# Engineering a nanobody against holo-[acyl-carrier-protein] synthase

Target sequence: MLAIGIDIVKISRIESIIKDRGEKFLDKIFTQKEIDYCNSNKKPFQHFSGKFSAKESVKKALLSKKITDFISLKDIEIINNQDKSPYVSIHKDFVGDLNCHISISHDGDYAVAFAVIEK

Starting nanobody: QVQLQESGGGLVQPGGSLRLSCAASGFTVNDYYMSWVRQAPGEGREWVSYIKKGSGDTYYARSVKGRFTIARDNVKNTLYLLMDSLKSDDTAVYYCARNDGKYPLLPFYSHWGQGTQVTVSS

Modelled complex:
Amino acid sequence: MLAIGIDIVKISRIESIIKDRGEKFLDKIFTQKEIDYCNSNKKPFQHFSGKFSAKESVKKALLSKKITDFISLKDIEIINNQDKSPYVSIHKDFVGDLNCHISISHDGDYAVAFAVIEK
Amino acid sequence: QVQLQESGGGLVQPGGSLRLSCAASGFTVNDYYMSWVRQAPGEGREWVSYIKKGSGDTYYARSVKGRFTIARDNVKNTLYLLMDSLKSDDTAVYYCARNDGKYPLLPFYSHWGQGTQVTVSS
């Protein structure tokens, strides 16, 4: 079984949403670990946008194969290793034996992420 | 009425140390998340460190962790930034800021000091 998802976002749009909706938006979408990571870097909104795009990519992959009917973006946690490479932790029981892989890229005002879920 | 006044900046050689102070008036520093933020020439503002209201738990940007220490003196109502092992990249205007929320993002700061210049050069 192979599921894929892709998502692209404008970094400036994510920044505007955060400015307009404030901490409620951050608390709804991101975990504390994710927020701490993004805020510790020079370009926090680039990092928020990358994680948002990655969460959306994983969600699209899960929904496209009907692995679940619903998942919140906060349940899809994008964590960074010491070398800054990202990996995914999905906080739901249905995950079981699924292997989820992501890649995140950015250029200019855009962040893009690609997700692959395999069994 | 709320005022923040930074001091302690100056010229220092690489590897040197400085202590910045932020005298607060019009509020109690222990009641708020308090932050240091810096702005290098030609760049946007960059969060450096913050200290939680009450508990005093401290947090640092990756670029300064292990070199800088944020501290609070509730008797003097003053915030400090102890800077060690200074590098040329640390050259910036350093601001003290009060956060009415909990996240160290620039849109969420309510009050700012005027800043103090730190210059690291040989």
């Amino acid at each position: 079984m192979l599921a894929i998802g892709i998502d692209i976002v404008k970094i400036s749009r994510i920044e505007s949403i955060i400015k307009d909706r404030g901490e409620k938006f951050l608390d709804k979408i991101f975990t504390q670990k994710e927020i701490d990571y993004c805020n510790s870097n020079k370009k926090p909104f680039q990092h928020f946008s990358g994680k948002f795009s990655a969460k959306e990519s994983v969600k699209k992959a899960l929904l496209s194969k009907k692995i679940t009917d619903f998942i919140s973006l906060k349940d899809i946690e994008i964590i960074n290793n010491q070398d800054k490479s990202p990996y995914v932790s999905i906080h739901k029981d249905f995950v079981g034996d699924l292997n989820c892989h992501i890649s995140i890229s950015h250029d200019g005002d855009y962040a893009v992420a690609f997700a692959v879920i395999e069994k | 009425q709320v005022q923040l006044q930074e001091s302690g900046g100056g010229l220092v050689q690489p590897g040197g140390s400085l202590r910045l102070s932020c005298a607060a008036s019009g509020f109690t520093v222990n009641d708020y998340y308090m932050s240091w933020v810096r702005q290098a020439p030609g760049e946007g503002r960059e969060w450096v460190s913050y200290i939680k209201k009450g508990s005093g738990d401290t947090y640092y940007a990756r670029s300064v962790k292990g070199r800088f220490t944020i501290a609070r003196d509730n008797v003097k109502n003053t915030l400090y930034l102890l800077m060690d092992s200074l590098k040329s990249d640390d050259t910036a205007v350093y601001y003290c800021a009060r956060n009415d929320g909990k996240y160290p993002l620039l849109p969420f700061y309510s009050h700012w000091g005027q800043g103090t210049q730190v210059t690291v050069s040989s």

The target is holo-[acyl-carrier-protein] synthase from a Marinimicrobia bacterium. The largely helical site combines hydrophobic residues (Ile18, Leu26, Ile35, Pro44, Phe45, Phe48) with polar ones (Glu23, Asp27, Asn39). The starting nanobody meets it mainly through residues 102 to 108 of its third complementarity-determining region (CDR3), while its framework reaches target Asn39, Ser40 and Lys42. Numbering is sequential along each chain and follows no antibody scheme.

All structures and outcomes here are predictions, with no affinity measurements behind them. Each candidate is compared with its parent, the best design so far, and every change is in the nanobody.

## p.Leu105Tyr and p.Phe108Lys

With tyrosine at 105 and lysine at 108 of CDR3, the modelled interface deteriorates sharply. In the parent, Leu105 rests against target Asn39, Pro44 and Phe48, and Phe108 against target Ile18, Gly22, Glu23 and Leu26. The candidate cannot be placed reliably, perhaps because it brings extra bulk and a charge to largely nonpolar surfaces.

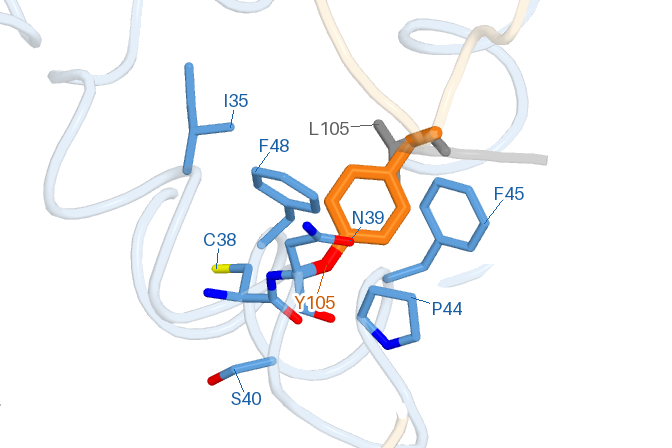
The p.Leu105Tyr change, old side chain gray and new orange, with target residues including Asn39, Pro44 and Phe48 in blue. Each close-up shows one of several predicted models, with close polar atoms joined by dashes; the text counts only contacts that most of the models share.

## p.Asn99Leu and p.Asp100Glu

Leucine at 99 and glutamate at 100 improve the modelled interface greatly. Neither CDR3 position holds a steady target contact before or after. Elsewhere, binder Tyr103 gains a hydrogen bond to target Gln32, while binder Lys102 loses its salt bridge to target Asp27 and binder Phe108 leaves target Leu26. These contacts do not explain the gain, though an effect on loop shape is possible. Both changes are carried forward.

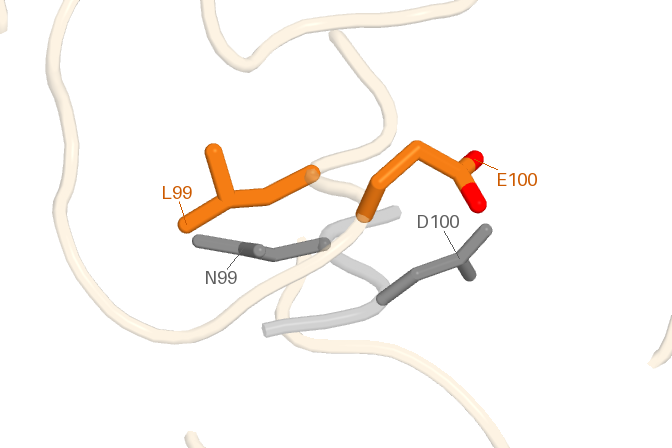
The p.Asn99Leu and p.Asp100Glu changes, with no target residue near enough to draw.

## p.Gly101Arg and p.Pro107Met

Arginine at 101 and methionine at 107 cause a large deterioration. The parent's Gly101 only grazes target Glu23, and its Pro107 lies against target Lys19 and Phe45. No dependable binding arrangement emerges. Glycine permits unusual backbone angles and proline restricts them, so either replacement could reshape CDR3.

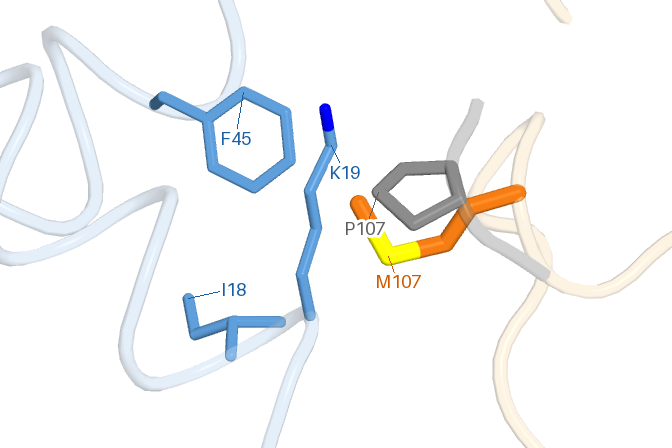
The p.Pro107Met change beside target Ile18, Lys19 and Phe45.

## p.Pro104Ala and p.Leu105Val

When 104 becomes alanine and 105 valine, the modelled interface deteriorates severely. The parent sets Pro104 on target Asn39 and Leu105 on target Pro44, Phe45 and Phe48. The candidate's placement is uncertain; its smaller side chains may leave this surface poorly covered.

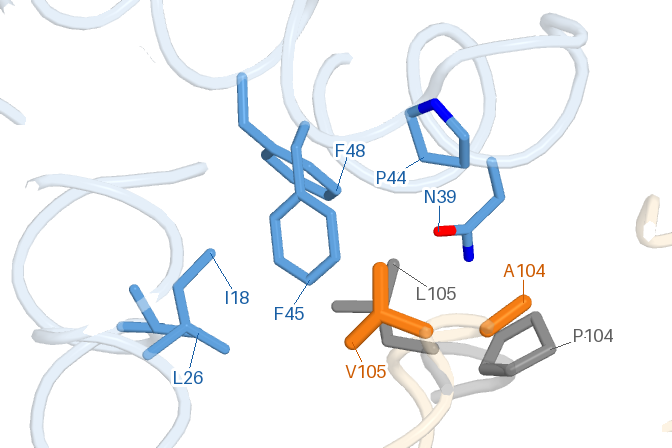
The p.Pro104Ala and p.Leu105Val changes near target Asn39, Pro44, Phe45 and Phe48.

## p.Ser55Gly and p.Leu105Ile

Glycine at 55, in CDR2, and isoleucine at 105 make the modelled interface much worse. Position 55 has no lasting target contact in either form. Binder Ile105 keeps target Phe45 and Phe48 but loses Pro44. Hydrogen bonds from binder Arg62 to target Ser40 and binder Tyr103 to target Gln32 also disappear. Isoleucine branches nearer the backbone than leucine and may fit less well, although glycine could also loosen CDR2.

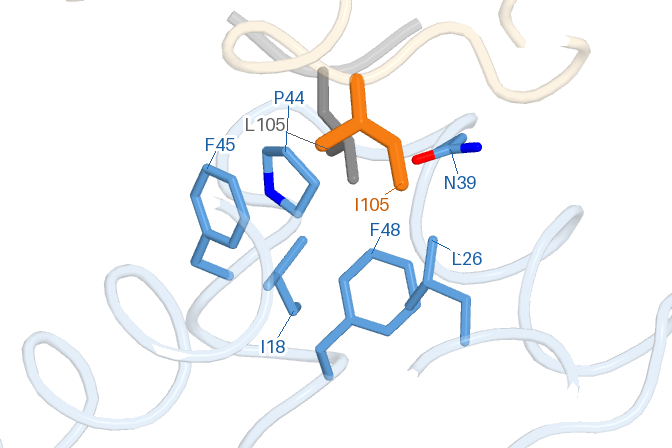
The p.Leu105Ile change facing target Pro44, Phe45 and Phe48.

## p.Pro104Tyr and p.Leu105Arg

With tyrosine at 104 and arginine at 105, the modelled interface deteriorates steeply. The parent's packing on target Asn39, Pro44, Phe45 and Phe48 gives way to an uncertain placement. Arginine's charge is probably a poor match for the target's nonpolar rings.

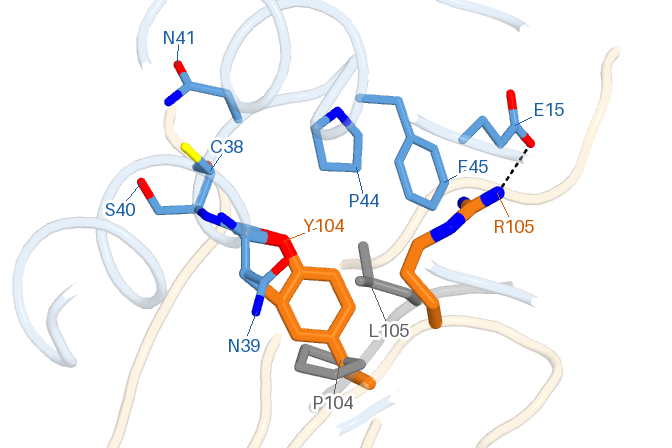
The p.Pro104Tyr and p.Leu105Arg changes near target Asn39, Pro44 and Phe45.

## p.Lys102Tyr and p.Pro107Tyr

Tyrosines at 102 and 107 bring a major deterioration. In the parent, Lys102 makes a backbone hydrogen bond with target Glu23, and Pro107 meets target Lys19 and Phe45. No convincing complex is predicted, possibly because the loop cannot accommodate the added rings.

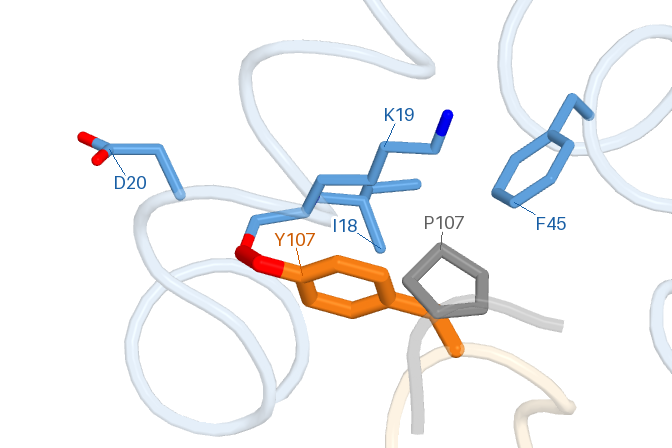
The p.Pro107Tyr change beside target Ile18, Lys19, Asp20 and Phe45.

## p.Tyr103His and p.Pro107Val

Given histidine at 103 and valine at 107, the modelled interface deteriorates greatly. The parent's Tyr103 lies across target Glu23, Leu26, Asp27 and Ile35, hydrogen bonding to Glu23, Asp27 and Gln32. The candidate has no reliable orientation. Histidine may be too short to preserve that network, and losing proline may add to the cost.

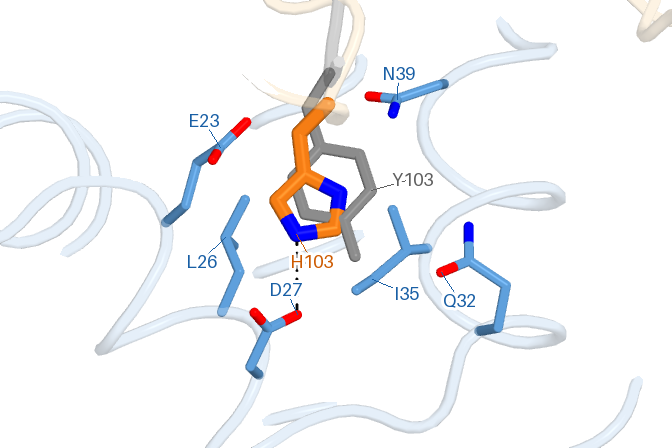
The p.Tyr103His change among target Glu23, Leu26, Asp27, Gln32 and Ile35.

## p.Pro104Leu and p.Leu106Asp

With leucine at 104 and aspartate at 106, the modelled interface improves. Binder Leu104 retains proline's packing against target Asn39 and adds a backbone hydrogen bond to it, plausibly helped by the backbone NH that proline lacks. Position 106, previously without steady contact, now brushes target Phe45.

CDR2 also joins in: binder Tyr50 meets target Asn39, while binder Lys52 forms a salt bridge and Tyr59 a hydrogen bond with target Asp36. In exchange, binder Trp47 leaves target Asn39, and backbone hydrogen bonds from binder Arg62 to target Ser40 and binder Tyr103 to target Glu23 are lost. Neither change can be credited alone, and both pass into the new parent.

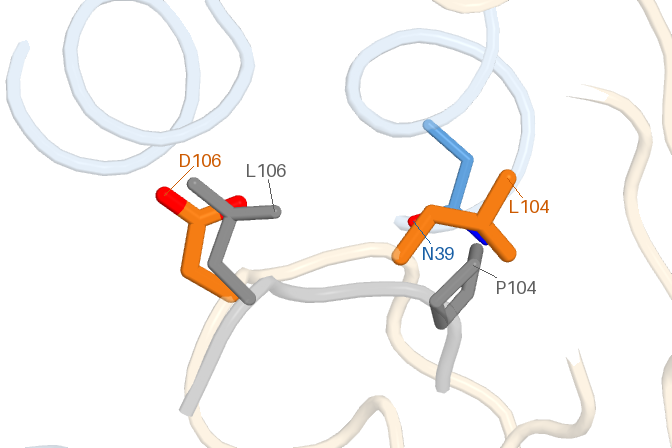
The p.Pro104Leu and p.Leu106Asp changes with target Asn39.

## p.Leu104Pro and p.Leu105Ile

Restoring proline at 104 alongside isoleucine at 105 makes the modelled interface deteriorate sharply. Proline still touches target Asn39 but loses the backbone hydrogen bond. Whereas binder Leu105 sits against target Ile18, Pro44, Phe45 and Phe48, isoleucine only skims them. The nanobody shifts, parting its Tyr50 from target Asn39 and breaking its Lys52 salt bridge, which suggests that CDR2 contacts depend on how CDR3 sits.

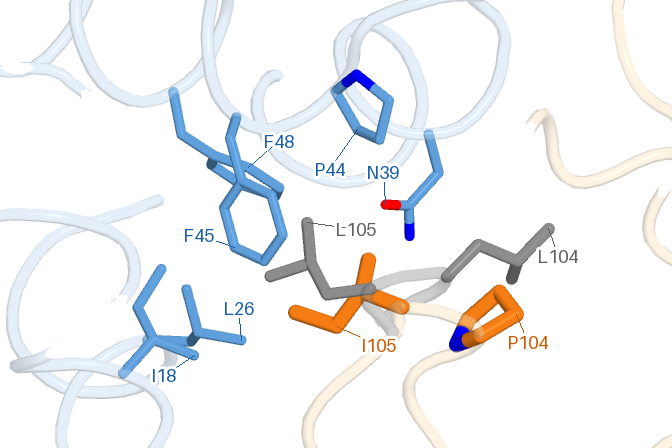
The p.Leu104Pro and p.Leu105Ile changes near target Ile18, Asn39, Phe45 and Phe48.

## p.Tyr59Gln and p.Leu104Tyr

Glutamine at 59 and tyrosine at 104 produce a large deterioration. The parent's Tyr59 packs against and hydrogen bonds to target Asp36, while its Leu104 engages target Asn39. The candidate cannot be positioned with confidence, perhaps because both holds on this target helix are disturbed.

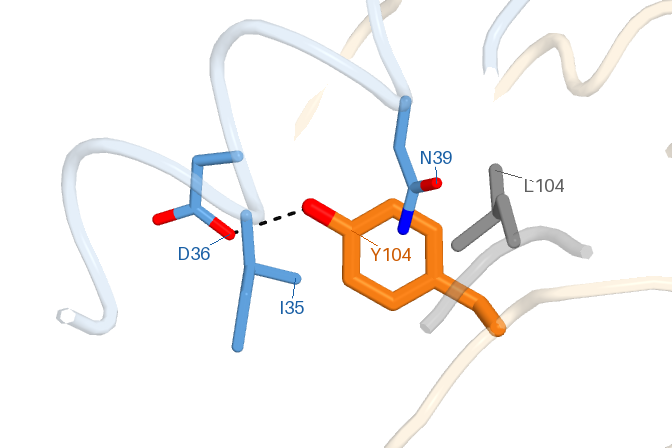
The p.Leu104Tyr change beside target Ile35, Asp36 and Asn39.

## p.Tyr103Gly and p.Phe108Ile

With glycine at 103 and isoleucine at 108, the modelled interface deteriorates severely. This parent's Tyr103 covers target Glu23, Leu26, Ile35 and Phe48 and hydrogen bonds to Leu26 and Asp27. Its Phe108 covers target Ile18, Gly22, Glu23 and Leu26. Removing both rings probably sacrifices much of that packing, and no trustworthy complex results.

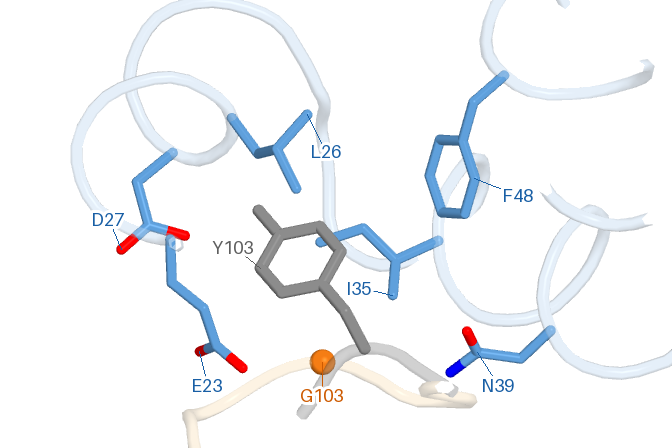
The p.Tyr103Gly change laid onto the parent's pose, near target Leu26, Asp27, Ile35 and Phe48.

## p.Gly101Tyr and p.Tyr103Thr

Tyrosine at 101 and threonine at 103 leave the modelled interface far poorer. The parent's Gly101 makes only glancing contact with target Glu23, so a ring there seems unlikely to replace the one spanning target Leu26, Ile35 and Phe48. The candidate's own contacts are uncertain.

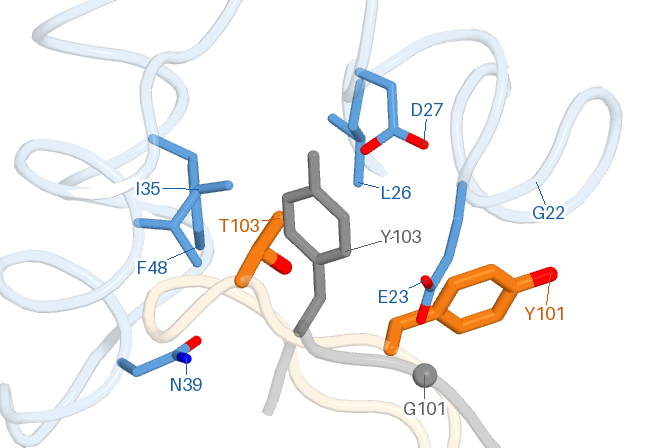
The p.Gly101Tyr and p.Tyr103Thr changes on the parent's pose, near target Glu23, Leu26 and Asp27.

## p.Tyr59Ala and p.Leu104His

When 59 becomes alanine and 104 histidine, the modelled interface deteriorates steeply. Alanine cannot reproduce tyrosine's side-chain hydrogen bonding at target Asp36, and histidine may fit target Asn39 less well than leucine. Without a dependable placement, both explanations remain inferences.

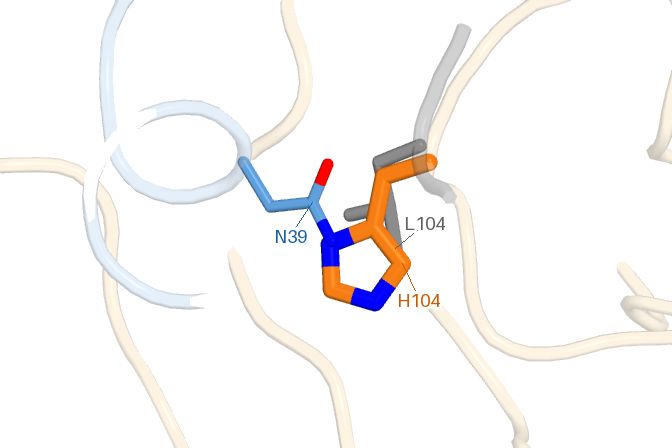
The p.Leu104His change beside target Asn39.

## p.Tyr50Ile and p.Leu104Gln

Isoleucine at 50 with glutamine at 104 causes a major deterioration. The parent's Tyr50 and Leu104 both rest on target Asn39. No clear binding arrangement remains, suggesting that glutamine's capacity for hydrogen bonds does not make up for the altered packing.

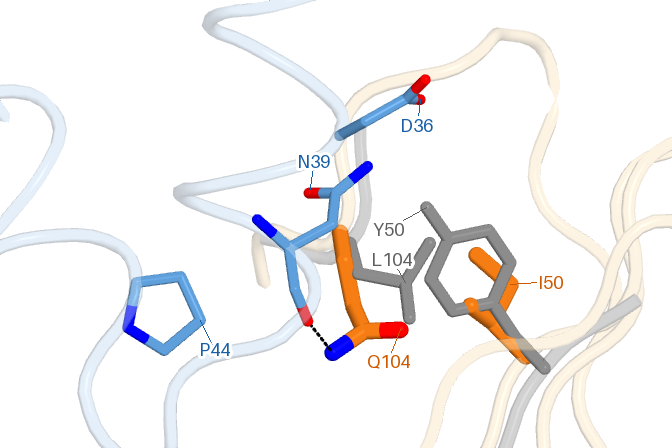
The p.Tyr50Ile and p.Leu104Gln changes near target Asp36, Asn39 and Pro44.

## p.Tyr103Ser and p.Leu104Met

With serine at 103 and methionine at 104, the modelled interface deteriorates greatly. Methionine might cover target Asn39 as leucine does, but serine offers a hydroxyl without tyrosine's ring or its reach toward target Asp27. This may be why the candidate finds no reliable position.

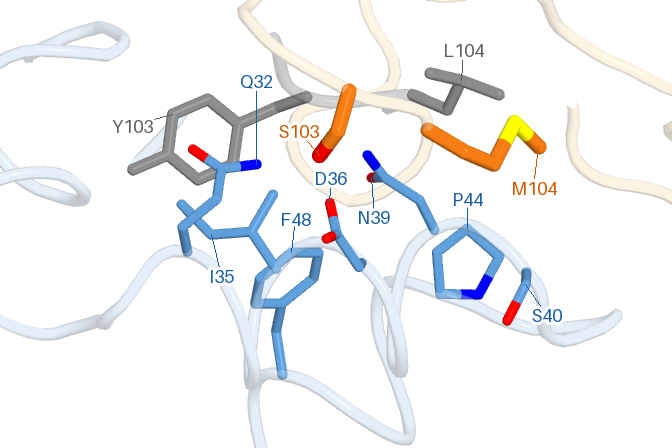
The p.Tyr103Ser and p.Leu104Met changes on the parent's pose, near target Ile35, Asn39 and Phe48.

## p.Gly101Asn and p.Phe108Val

Asparagine at 101 and valine at 108 worsen the modelled interface sharply. Valine is probably too small to span target Ile18 and Leu26 as phenylalanine does, while asparagine may strain the loop near target Glu23. The complex is too uncertain to assign contacts.

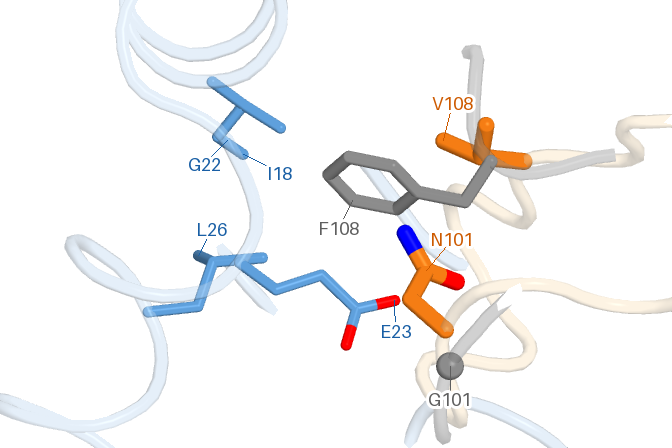
The p.Gly101Asn and p.Phe108Val changes on the parent's pose, beside target Ile18, Gly22, Glu23 and Leu26.

## p.Lys102Thr and p.Pro107Gln

Given threonine at 102 and glutamine at 107, the modelled interface deteriorates severely. In this parent, Lys102 forms a salt bridge with target Asp27, lies against Ile35 and makes backbone hydrogen bonds with Glu23 and Asn39. Binder Pro107 rests on target Phe45. The candidate lacks a credible placement, plausibly through losing both the charge and proline's rigidity.

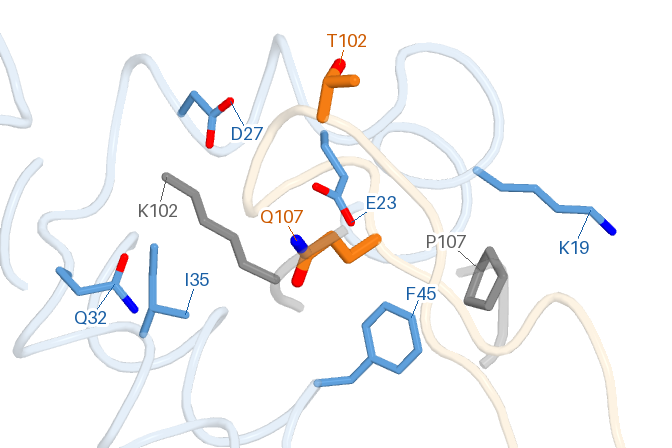
The p.Lys102Thr and p.Pro107Gln changes on the parent's pose, near target Glu23, Asp27, Ile35 and Phe45.

## The final design and what the target favors

The best design carries p.Asn99Leu, p.Asp100Glu, p.Pro104Leu and p.Leu106Asp. Its interface is confidently predicted and, in the model, greatly improved over the start.

Final nanobody: QVQLQESGGGLVQPGGSLRLSCAASGFTVNDYYMSWVRQAPGEGREWVSYIKKGSGDTYYARSVKGRFTIARDNVKNTLYLLMDSLKSDDTAVYYCARLEGKYLLDPFYSHWGQGTQVTVSS

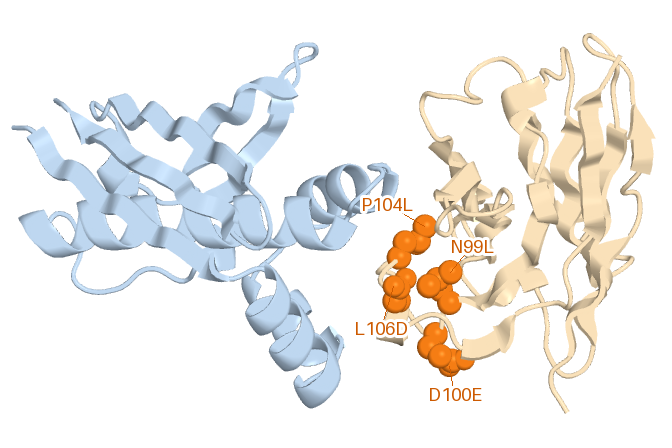
The final complex, target pale blue and nanobody pale orange, with side chains that differ from the start as orange spheres.

The predictions favor a CDR3 with a hydrophobic center: tyrosine at 103 to cover target Leu26, Ile35 and Phe48 and hydrogen bond to Asp27, leucine at 105 for target Pro44, Phe45 and Phe48, and phenylalanine at 108 for target Ile18 and Leu26. Around it, they favor lysines at 102 and 52 opposite target Asp27 and Asp36, tyrosine at 59 on target Asp36, and binder Tyr50 and Leu104 on target Asn39. Leu104 is favored together with Asp106, and Leu99 together with Glu100.

They disfavor shrinking the aromatic residues, putting charge at 105 or 108, using valine, isoleucine or tyrosine at 105, and replacing binder Gly101 or Pro107. Because every candidate carries paired changes, each single-position preference remains an inference.